Substitutions in a minibinder against an ArsR-type helix-turn-helix protein

The target is an HTH arsR-type domain-containing protein from Bacillaceae.

Target sequence: MSWVMKTDHRMRCICEEGKQQLPAVHNEQSLLELAEMFKALGDSTRLEILSLLLIEDLCKCEIVTALSLPNSTVSHHIKIMEKGGVIKGRREGKYTIYRLCEERLESIISFLRKQ

Starting binder sequence: SEERRQLRRQMRNLRLLARILKELAKKKLNEDQRKAFIAFYILRFRLASIIFEKAERIGDKKAAKRVKRALKDFANFMKEEAKK

Folding the sequences together gives this model.
Amino acid sequence: MSWVMKTDHRMRCICEEGKQQLPAVHNEQSLLELAEMFKALGDSTRLEILSLLLIEDLCKCEIVTALSLPNSTVSHHIKIMEKGGVIKGRREGKYTIYRLCEERLESIISFLRKQ
Amino acid sequence: SEERRQLRRQMRNLRLLARILKELAKKKLNEDQRKAFIAFYILRFRLASIIFEKAERIGDKKAAKRVKRALKDFANFMKEEAKK
Repeated sequence: MSWVMKTDHRMRCICEEGKQQLPAVHNEQSLLELAEMFKALGDSTRLEILSLLLIEDLCKCEIVTALSLPNSTVSHHIKIMEKGGVIKGRREGKYTIYRLCEERLESIISFLRKQ
Repeated sequence: SEERRQLRRQMRNLRLLARILKELAKKKLNEDQRKAFIAFYILRFRLASIIFEKAERIGDKKAAKRVKRALKDFANFMKEEAKK
């Protein structure tokens, strides 16, 4: 018996049933967060920044010094990494101190385990 | 001491990376996800190397032994990747 292509109507039904069978409603935010995490990890400079922060919390100026990069370049990468959920900043006086965002990574691990 | 506190924090981060890798290894990964898997694996190796050197310096033999496993895992991973 040869393969028979599904109708457009049936394909829409399969798509809707697939969305309902996935915990998509409560997982949509987690899928977006995972995608942003992969984007944050897709650059050699951002991996170097992450390598530093796995060792110790650093302010932006310490990251700039360690990598010998322009301040604006480091700021650009930090924004992407914060959006990706891998790091978080906190204010301490005039400085912003960056750290590994353990809580976001724990949430992503929990999401991955449910899949 | 401050060095031992830093070591304990770094060990926690190493375990977090290991847990991420464990969950990703269970999945069929697309190209972007495979790149992220490799990135996490390299980060785990680099961190394990740093922890090992610190643990040796401060005489924490238990910590040094624990991270040796992560270093061996990386060597095996690179061997398998070279076959591809």

Every structure and outcome described here is a model's prediction, plausible but unchecked by experiment.

The R9A+A39L mutant is predicted to lose a great deal of affinity. In the starting binder, Arg9 on the first helix forms a salt bridge with target Asp57, and Ala39 on the second packs against target Leu47. The mutant cannot be placed on the target with confidence. The lost charge, crowding by the larger leucine, or both could be responsible.

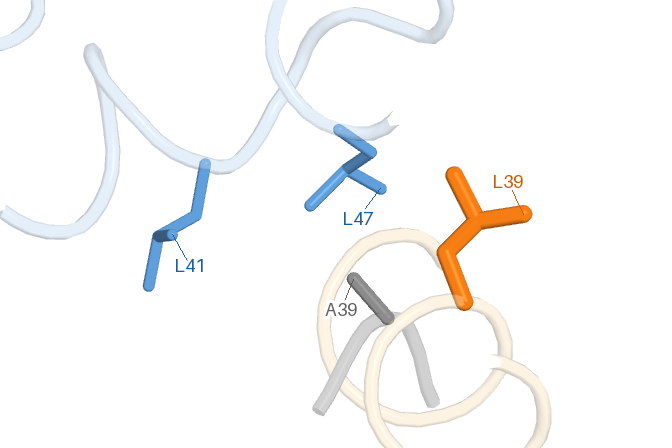
A39L is shown near target Leu41 and Leu47, with the old side chain in gray, the new one in orange and target residues in blue. Throughout, dashed lines are the polar contacts of just the one model drawn; a bond that most other predictions lack is treated as absent in the text.

Given Q10H+K27V, the model expects sharply diminished binding. Binder Gln10 lies against target Ile55 and hydrogen-bonds to its backbone, while Lys27, in a binder loop, bonds to the backbone of target Leu112 and Gln115. Valine cannot make such side-chain bonds, and histidine is less flexible than glutamine. No reliable pose emerges to tell the two effects apart.

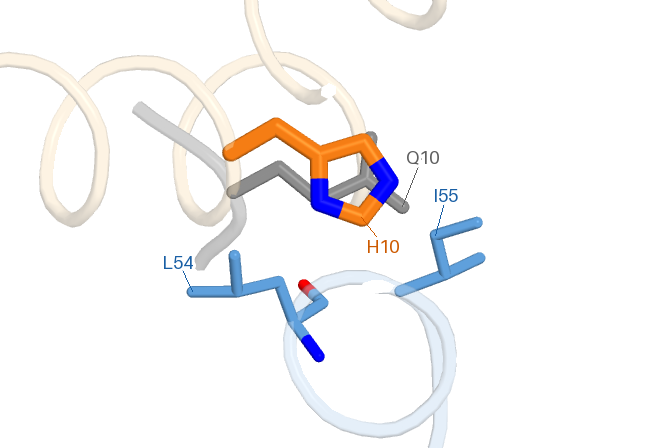
Q10H is shown beside target Leu54 and Ile55.

I'd call R9N a predicted loser for binding the target. Binder Asn9, short and neutral, gives up the salt bridge to target Asp57 and finds no steady partner. New packing elsewhere, on target Phe38, Leu41 and Leu112, does not compensate, which suggests that this acidic spot suits a long, positive side chain.

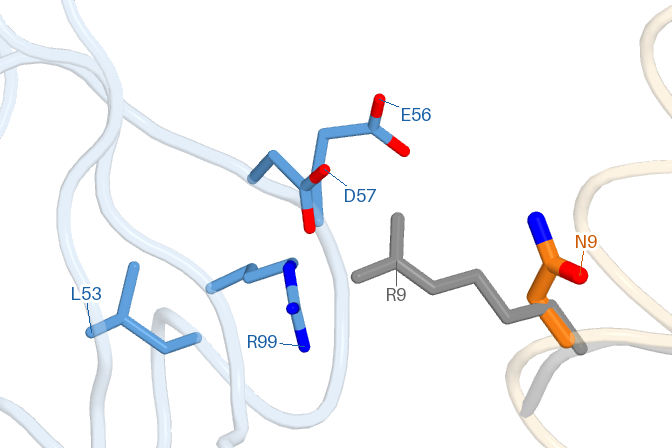
R9N is shown with target Leu53, Glu56, Asp57 and Arg99.

For R46G, the computed effect on binding is strongly unfavorable. Arg46, on the binder's second helix, makes a salt bridge with target Glu48 and a hydrogen bond to target Ser51, and without it the model finds no convincing complex. Glycine removes both interactions and may also loosen the helix.

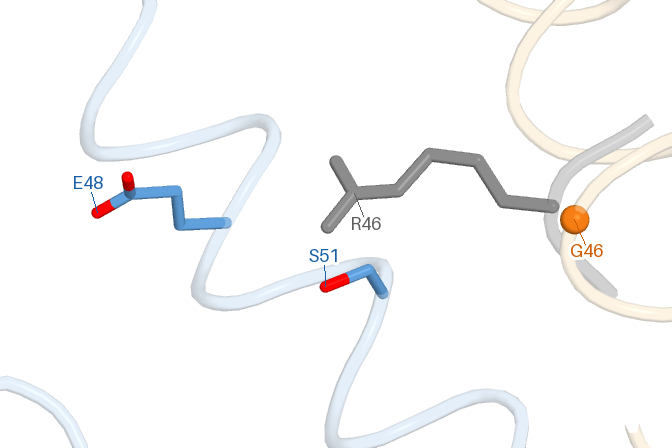
R46G is shown opposite target Glu48 and Ser51.

Taken on its own, I20L appears to favor binding in the model. Ile20, on the binder's first helix, packs against target Leu105 and Ile109, whereas leucine keeps only Ile109. Meanwhile binder Leu16 gains contact with target Ile109, Lys27 with target Leu112, and Arg9 with target Glu56 through a salt bridge. Leucine may suit the helix better and help its neighbors settle. This becomes the best design so far.

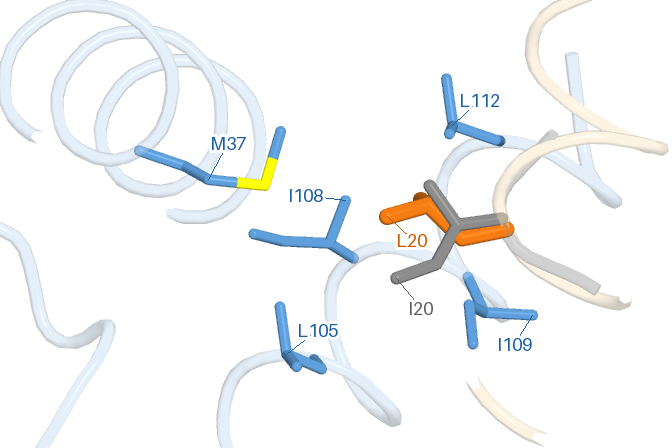
I20L is shown among target Met37, Leu105, Ile108, Ile109 and Leu112.

Modelling Q10I+R46N suggests much poorer binding to the target. Binder Ile10 still rests on target Ile55 but cannot hydrogen-bond to its backbone, and Asn46 has no lasting contact in place of the salt bridge to target Glu48. The result fits a need for Arg46, though either substitution could contribute.

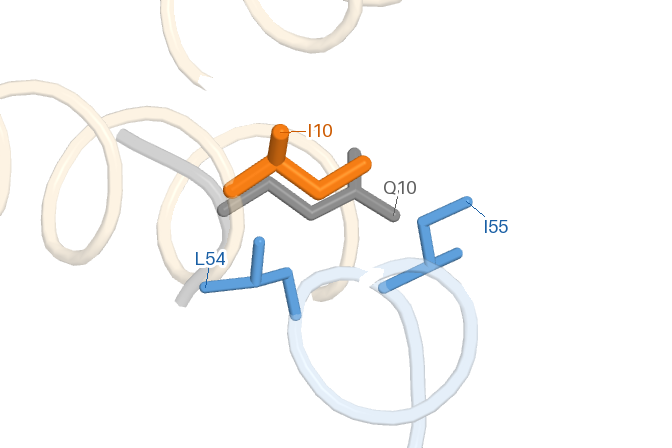
Q10I is shown next to target Leu54 and Ile55.

The Q10M mutant gains predicted affinity. Binder Met10 also forfeits the backbone hydrogen bond while packing on target Ile55, so that bond is evidently dispensable. A flexible, nonpolar chain probably fits against the isoleucine better than a polar amide does. Met10 joins Leu20 in the best design so far.

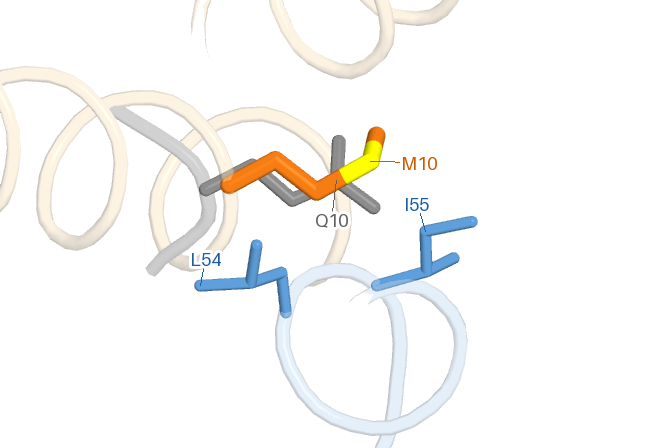
Q10M is shown with target Leu54 and Ile55.

With N13D+Q33N, the expected binding is greatly diminished. Binder Asn13 donates a hydrogen bond to the backbone of target Leu54 and packs against Leu54 and Leu100, while binder Gln33 lies on target Phe38. Aspartate cannot donate that bond and brings a charge to a greasy patch, and asparagine shortens the reach toward Phe38. Both explanations are tentative, since no dependable pose results.

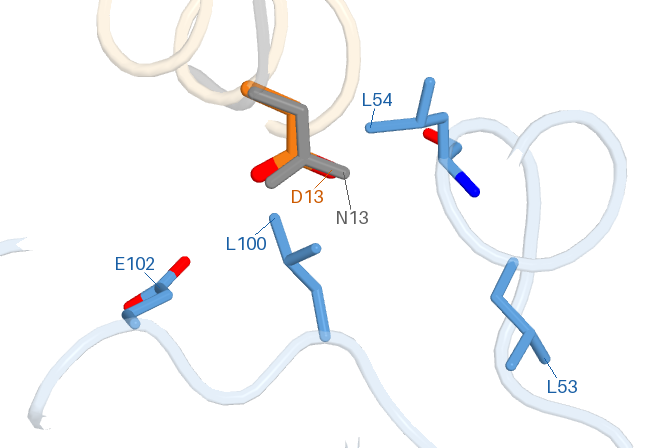
N13D, laid onto the earlier design's pose, is shown with target Leu53, Leu54, Leu100 and Glu102.

I'd judge M10H+L16Q a heavy loser for predicted binding. It puts polar groups at two nonpolar positions on the binder's first helix: Met10, against target Ile55, and Leu16, against target Glu102, Leu105 and Glu106. The model no longer docks the binder reliably. Weaker hydrophobic packing is a likely cause, but the share of each position is unknown.

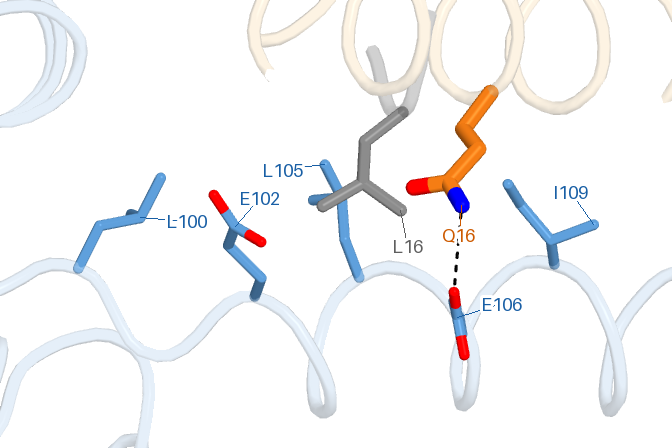
L16Q is shown with target Leu100, Glu102, Leu105, Glu106 and Ile109.

R9A+L24M has a markedly unfavorable effect on modelled binding. Binder Ala9 loses the salt bridge to target Glu56. Binder Leu24 touches both Phe38 and Leu112 of the target, but methionine retains only Phe38. Added packing between binder Leu43 and target Leu54 does not offset these changes. The first loss echoes R9N, and the second may add to it.

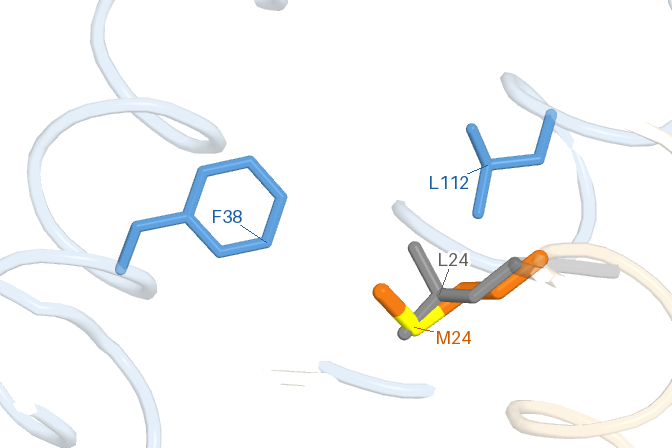
L24M is shown with target Phe38 and Leu112.

Taken together, Q6R+A36N appears binding-neutral in the model. Binder Arg6 turns a hydrogen bond with target Glu56 into a salt bridge, and Asn36 adds a backbone hydrogen bond to the existing packing on target Phe38. Binder Phe40 also reaches target Leu47. However, binder Asn13 stops packing on target Leu54 and Leu100, and Leu17 leaves Leu54, so gains and losses may cancel. Neither substitution is kept.

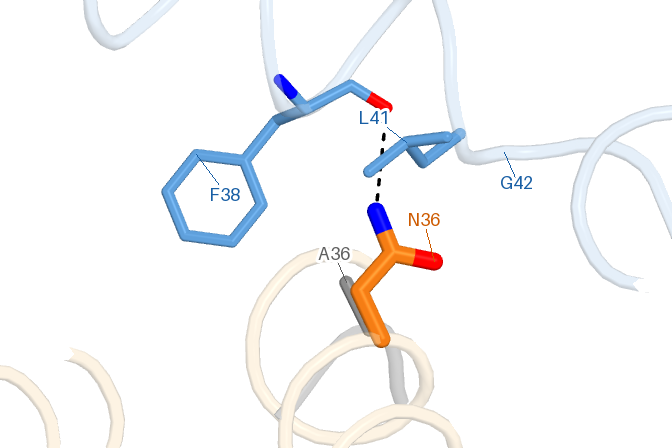
A36N is shown near target Phe38, Leu41 and Gly42.

Modelling A36T+F74M points to better binding to the target. Binder Thr36 packs on target Phe38 as alanine does, perhaps offering it more surface. Position 74, on the binder's third helix, has no steady target contact before or after. The contacts do not explain the gain or assign it to either substitution, and both enter the best design so far.

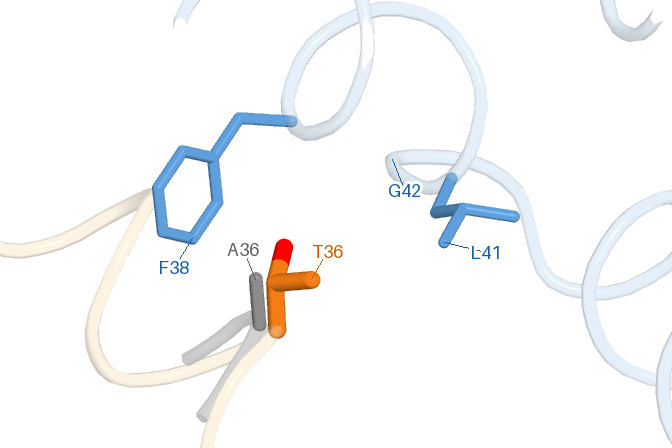
A36T is shown beside target Phe38, Leu41 and Gly42.

The E23S+R46L mutant is expected to lose much of its affinity. Binder Glu23 lies along target Leu112 and Arg113 and pairs with the arginine's charge, while binder Arg46 pairs with target Glu48. Neither serine nor leucine can form a salt bridge, and no trustworthy pose remains. Losing both pairs at once is a plausible cause.

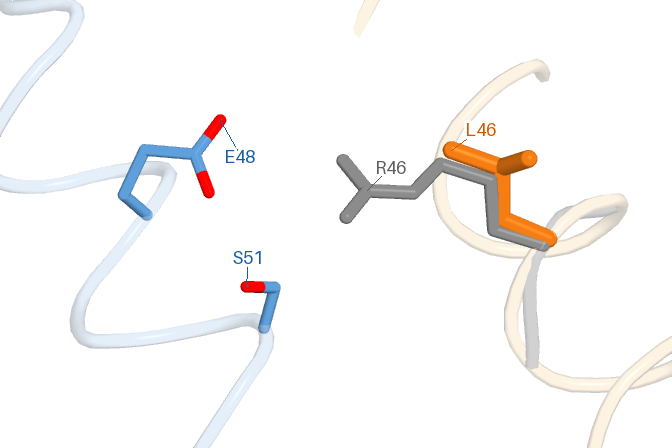
R46L, laid onto the earlier design's pose, is shown with target Glu48 and Ser51.

Given L20K, the model anticipates severely diminished binding. Lysine replaces the binder leucine that packs on target Ile109, and the complex becomes uncertain. Since both isoleucine and leucine support a pose here, the likely problem is burying a charge against a hydrophobic surface.

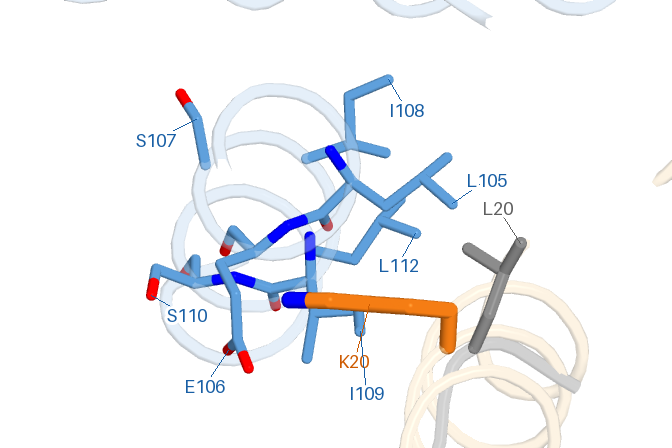
L20K, laid onto the earlier design's pose, is shown with the target stretch from Leu105 to Ser110 and with Leu112.

I'd call E31K neutral for predicted binding. Neither glutamate nor lysine at this position on the binder's second helix contacts the target steadily, which probably explains why reversing the charge matters so little. Glu31 stays.

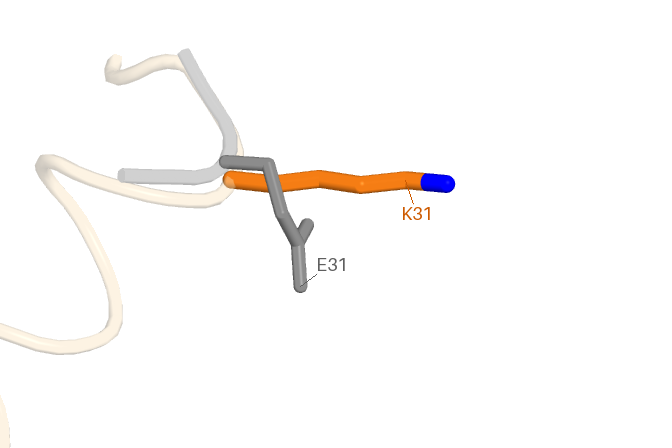
E31K is shown with no target residue close enough to be drawn.

For F37V+L43I, the predicted effect on binding is favorable. Binder Val37 packs on target Phe38, where the bulkier phenylalanine has no steady contact. Binder position 43 shifts from target Leu50 to target Leu47, and binder Phe40 makes the same move. The second helix may sit more snugly, even though binder Glu23 loses its salt bridge to target Arg113. Neither substitution can be credited alone, and both pass into the best design so far.

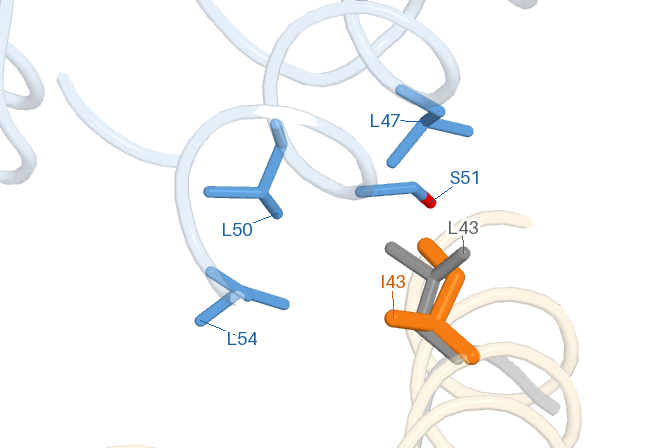
L43I is shown with target Leu47, Leu50, Ser51 and Leu54.

As a pair, K26L+F40V appears to leave modelled binding about the same. Binder position 26 has no steady contact either way. Binder Phe40 covers target Met37, Leu41 and Leu47, whereas valine only grazes the last two. Several other contacts go, but the binder's first helix gains some, through Gln6 to the backbone of target Ile55, Asn13 to target Leu100 and Leu17 to target Leu54. That may balance the smaller side chain. The pair is not kept.

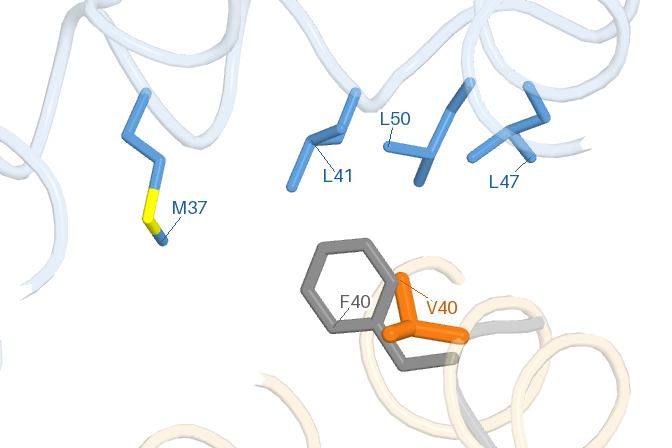
F40V is shown with target Met37, Leu41, Leu47 and Leu50.

Modelling M10I+F40L suggests poorer binding to the target. Binder Ile10 still packs on target Ile55, while Leu40 holds only target Leu41. Binder Ala39 and Ile50 lose their contacts with target Leu47 and Ile55, though Asn13 gains target Leu100. Because the still smaller Val40 is tolerated in the previous mutant, shrinking position 40 is an incomplete explanation, and Ile10 is also suspect.

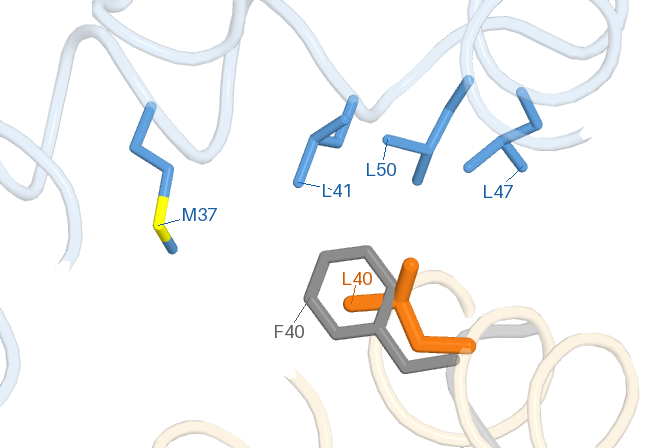
F40L is shown among target Met37, Leu41, Leu47 and Leu50.

The M10I+K54R mutant loses affinity in the prediction. Binder Ile10 again packs on target Ile55, and binder Arg54 just brushes that residue, where lysine has no steady contact. Binder Gln6 loses its hydrogen bond to target Glu56. Every mutant with Ile10 fares worse, hinting that its branched shape fits less well than methionine, although it is never tested alone.

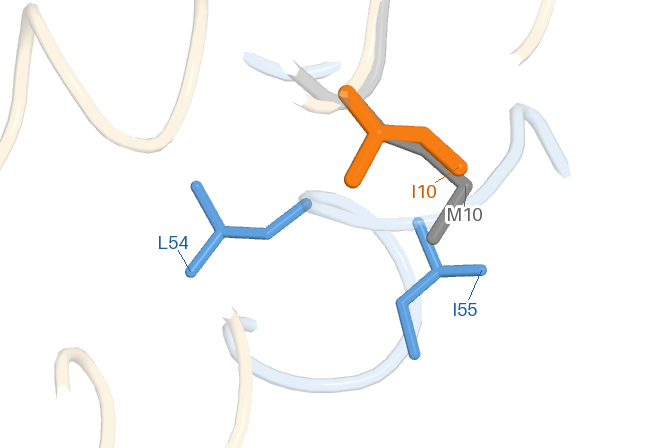
M10I is shown beside target Leu54 and Ile55.

The best design overall carries Q10M+I20L+A36T+F37V+L43I+F74M. It is predicted to bind far better than the starting binder, with a confidently modelled interface.

Final binder sequence: SEERRQLRRMMRNLRLLARLLKELAKKKLNEDQRKTVIAFYIIRFRLASIIFEKAERIGDKKAAKRVKRALKDMANFMKEEAKK

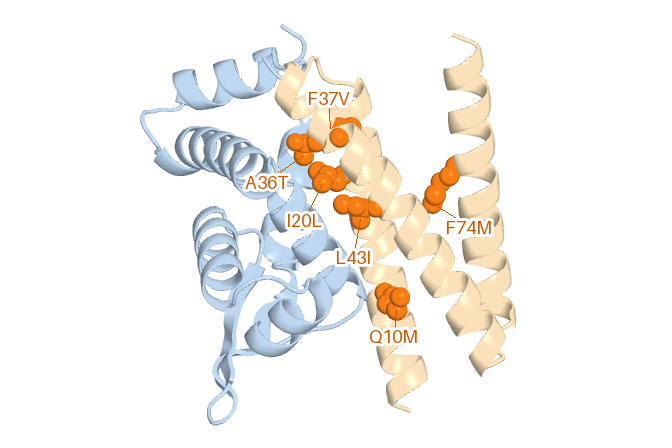
The whole final complex is shown with the target in pale blue, the binder in pale orange and the side chains that differ from the start as orange spheres.

The predictions favor a largely nonpolar binding face across two helices, edged with polar contacts. On the binder's first helix, the best-supported choices are flexible Met10 against target Ile55 and Leu20 against target Ile109. Binder Leu16 extends the packing to target Leu105, Leu24 spans target Phe38 and Leu112, and Asn13 and the loop's Lys27 hydrogen-bond to the target backbone. On the second helix, the favored combination puts the modest side chains of Thr36 and Val37 on target Phe38, with Ala39, Phe40 and Ile43 around target Leu47. Position 40 need not be aromatic, since valine is tolerated alongside K26L.

The model also favors basic binder residues facing the target's acidic ones, as in the salt bridges from Arg12 to target Glu102 and from Arg19 to target Glu106. Binder Arg9 and Arg46 are worth keeping too: every mutant that replaces either is predicted to bind worse, although neither shows a steady contact in the final complex. The predictions argue against lysine at binder position 20 and, less firmly because the evidence comes from paired substitutions, against histidine or isoleucine at 10, aspartate at 13 and glutamine at 16.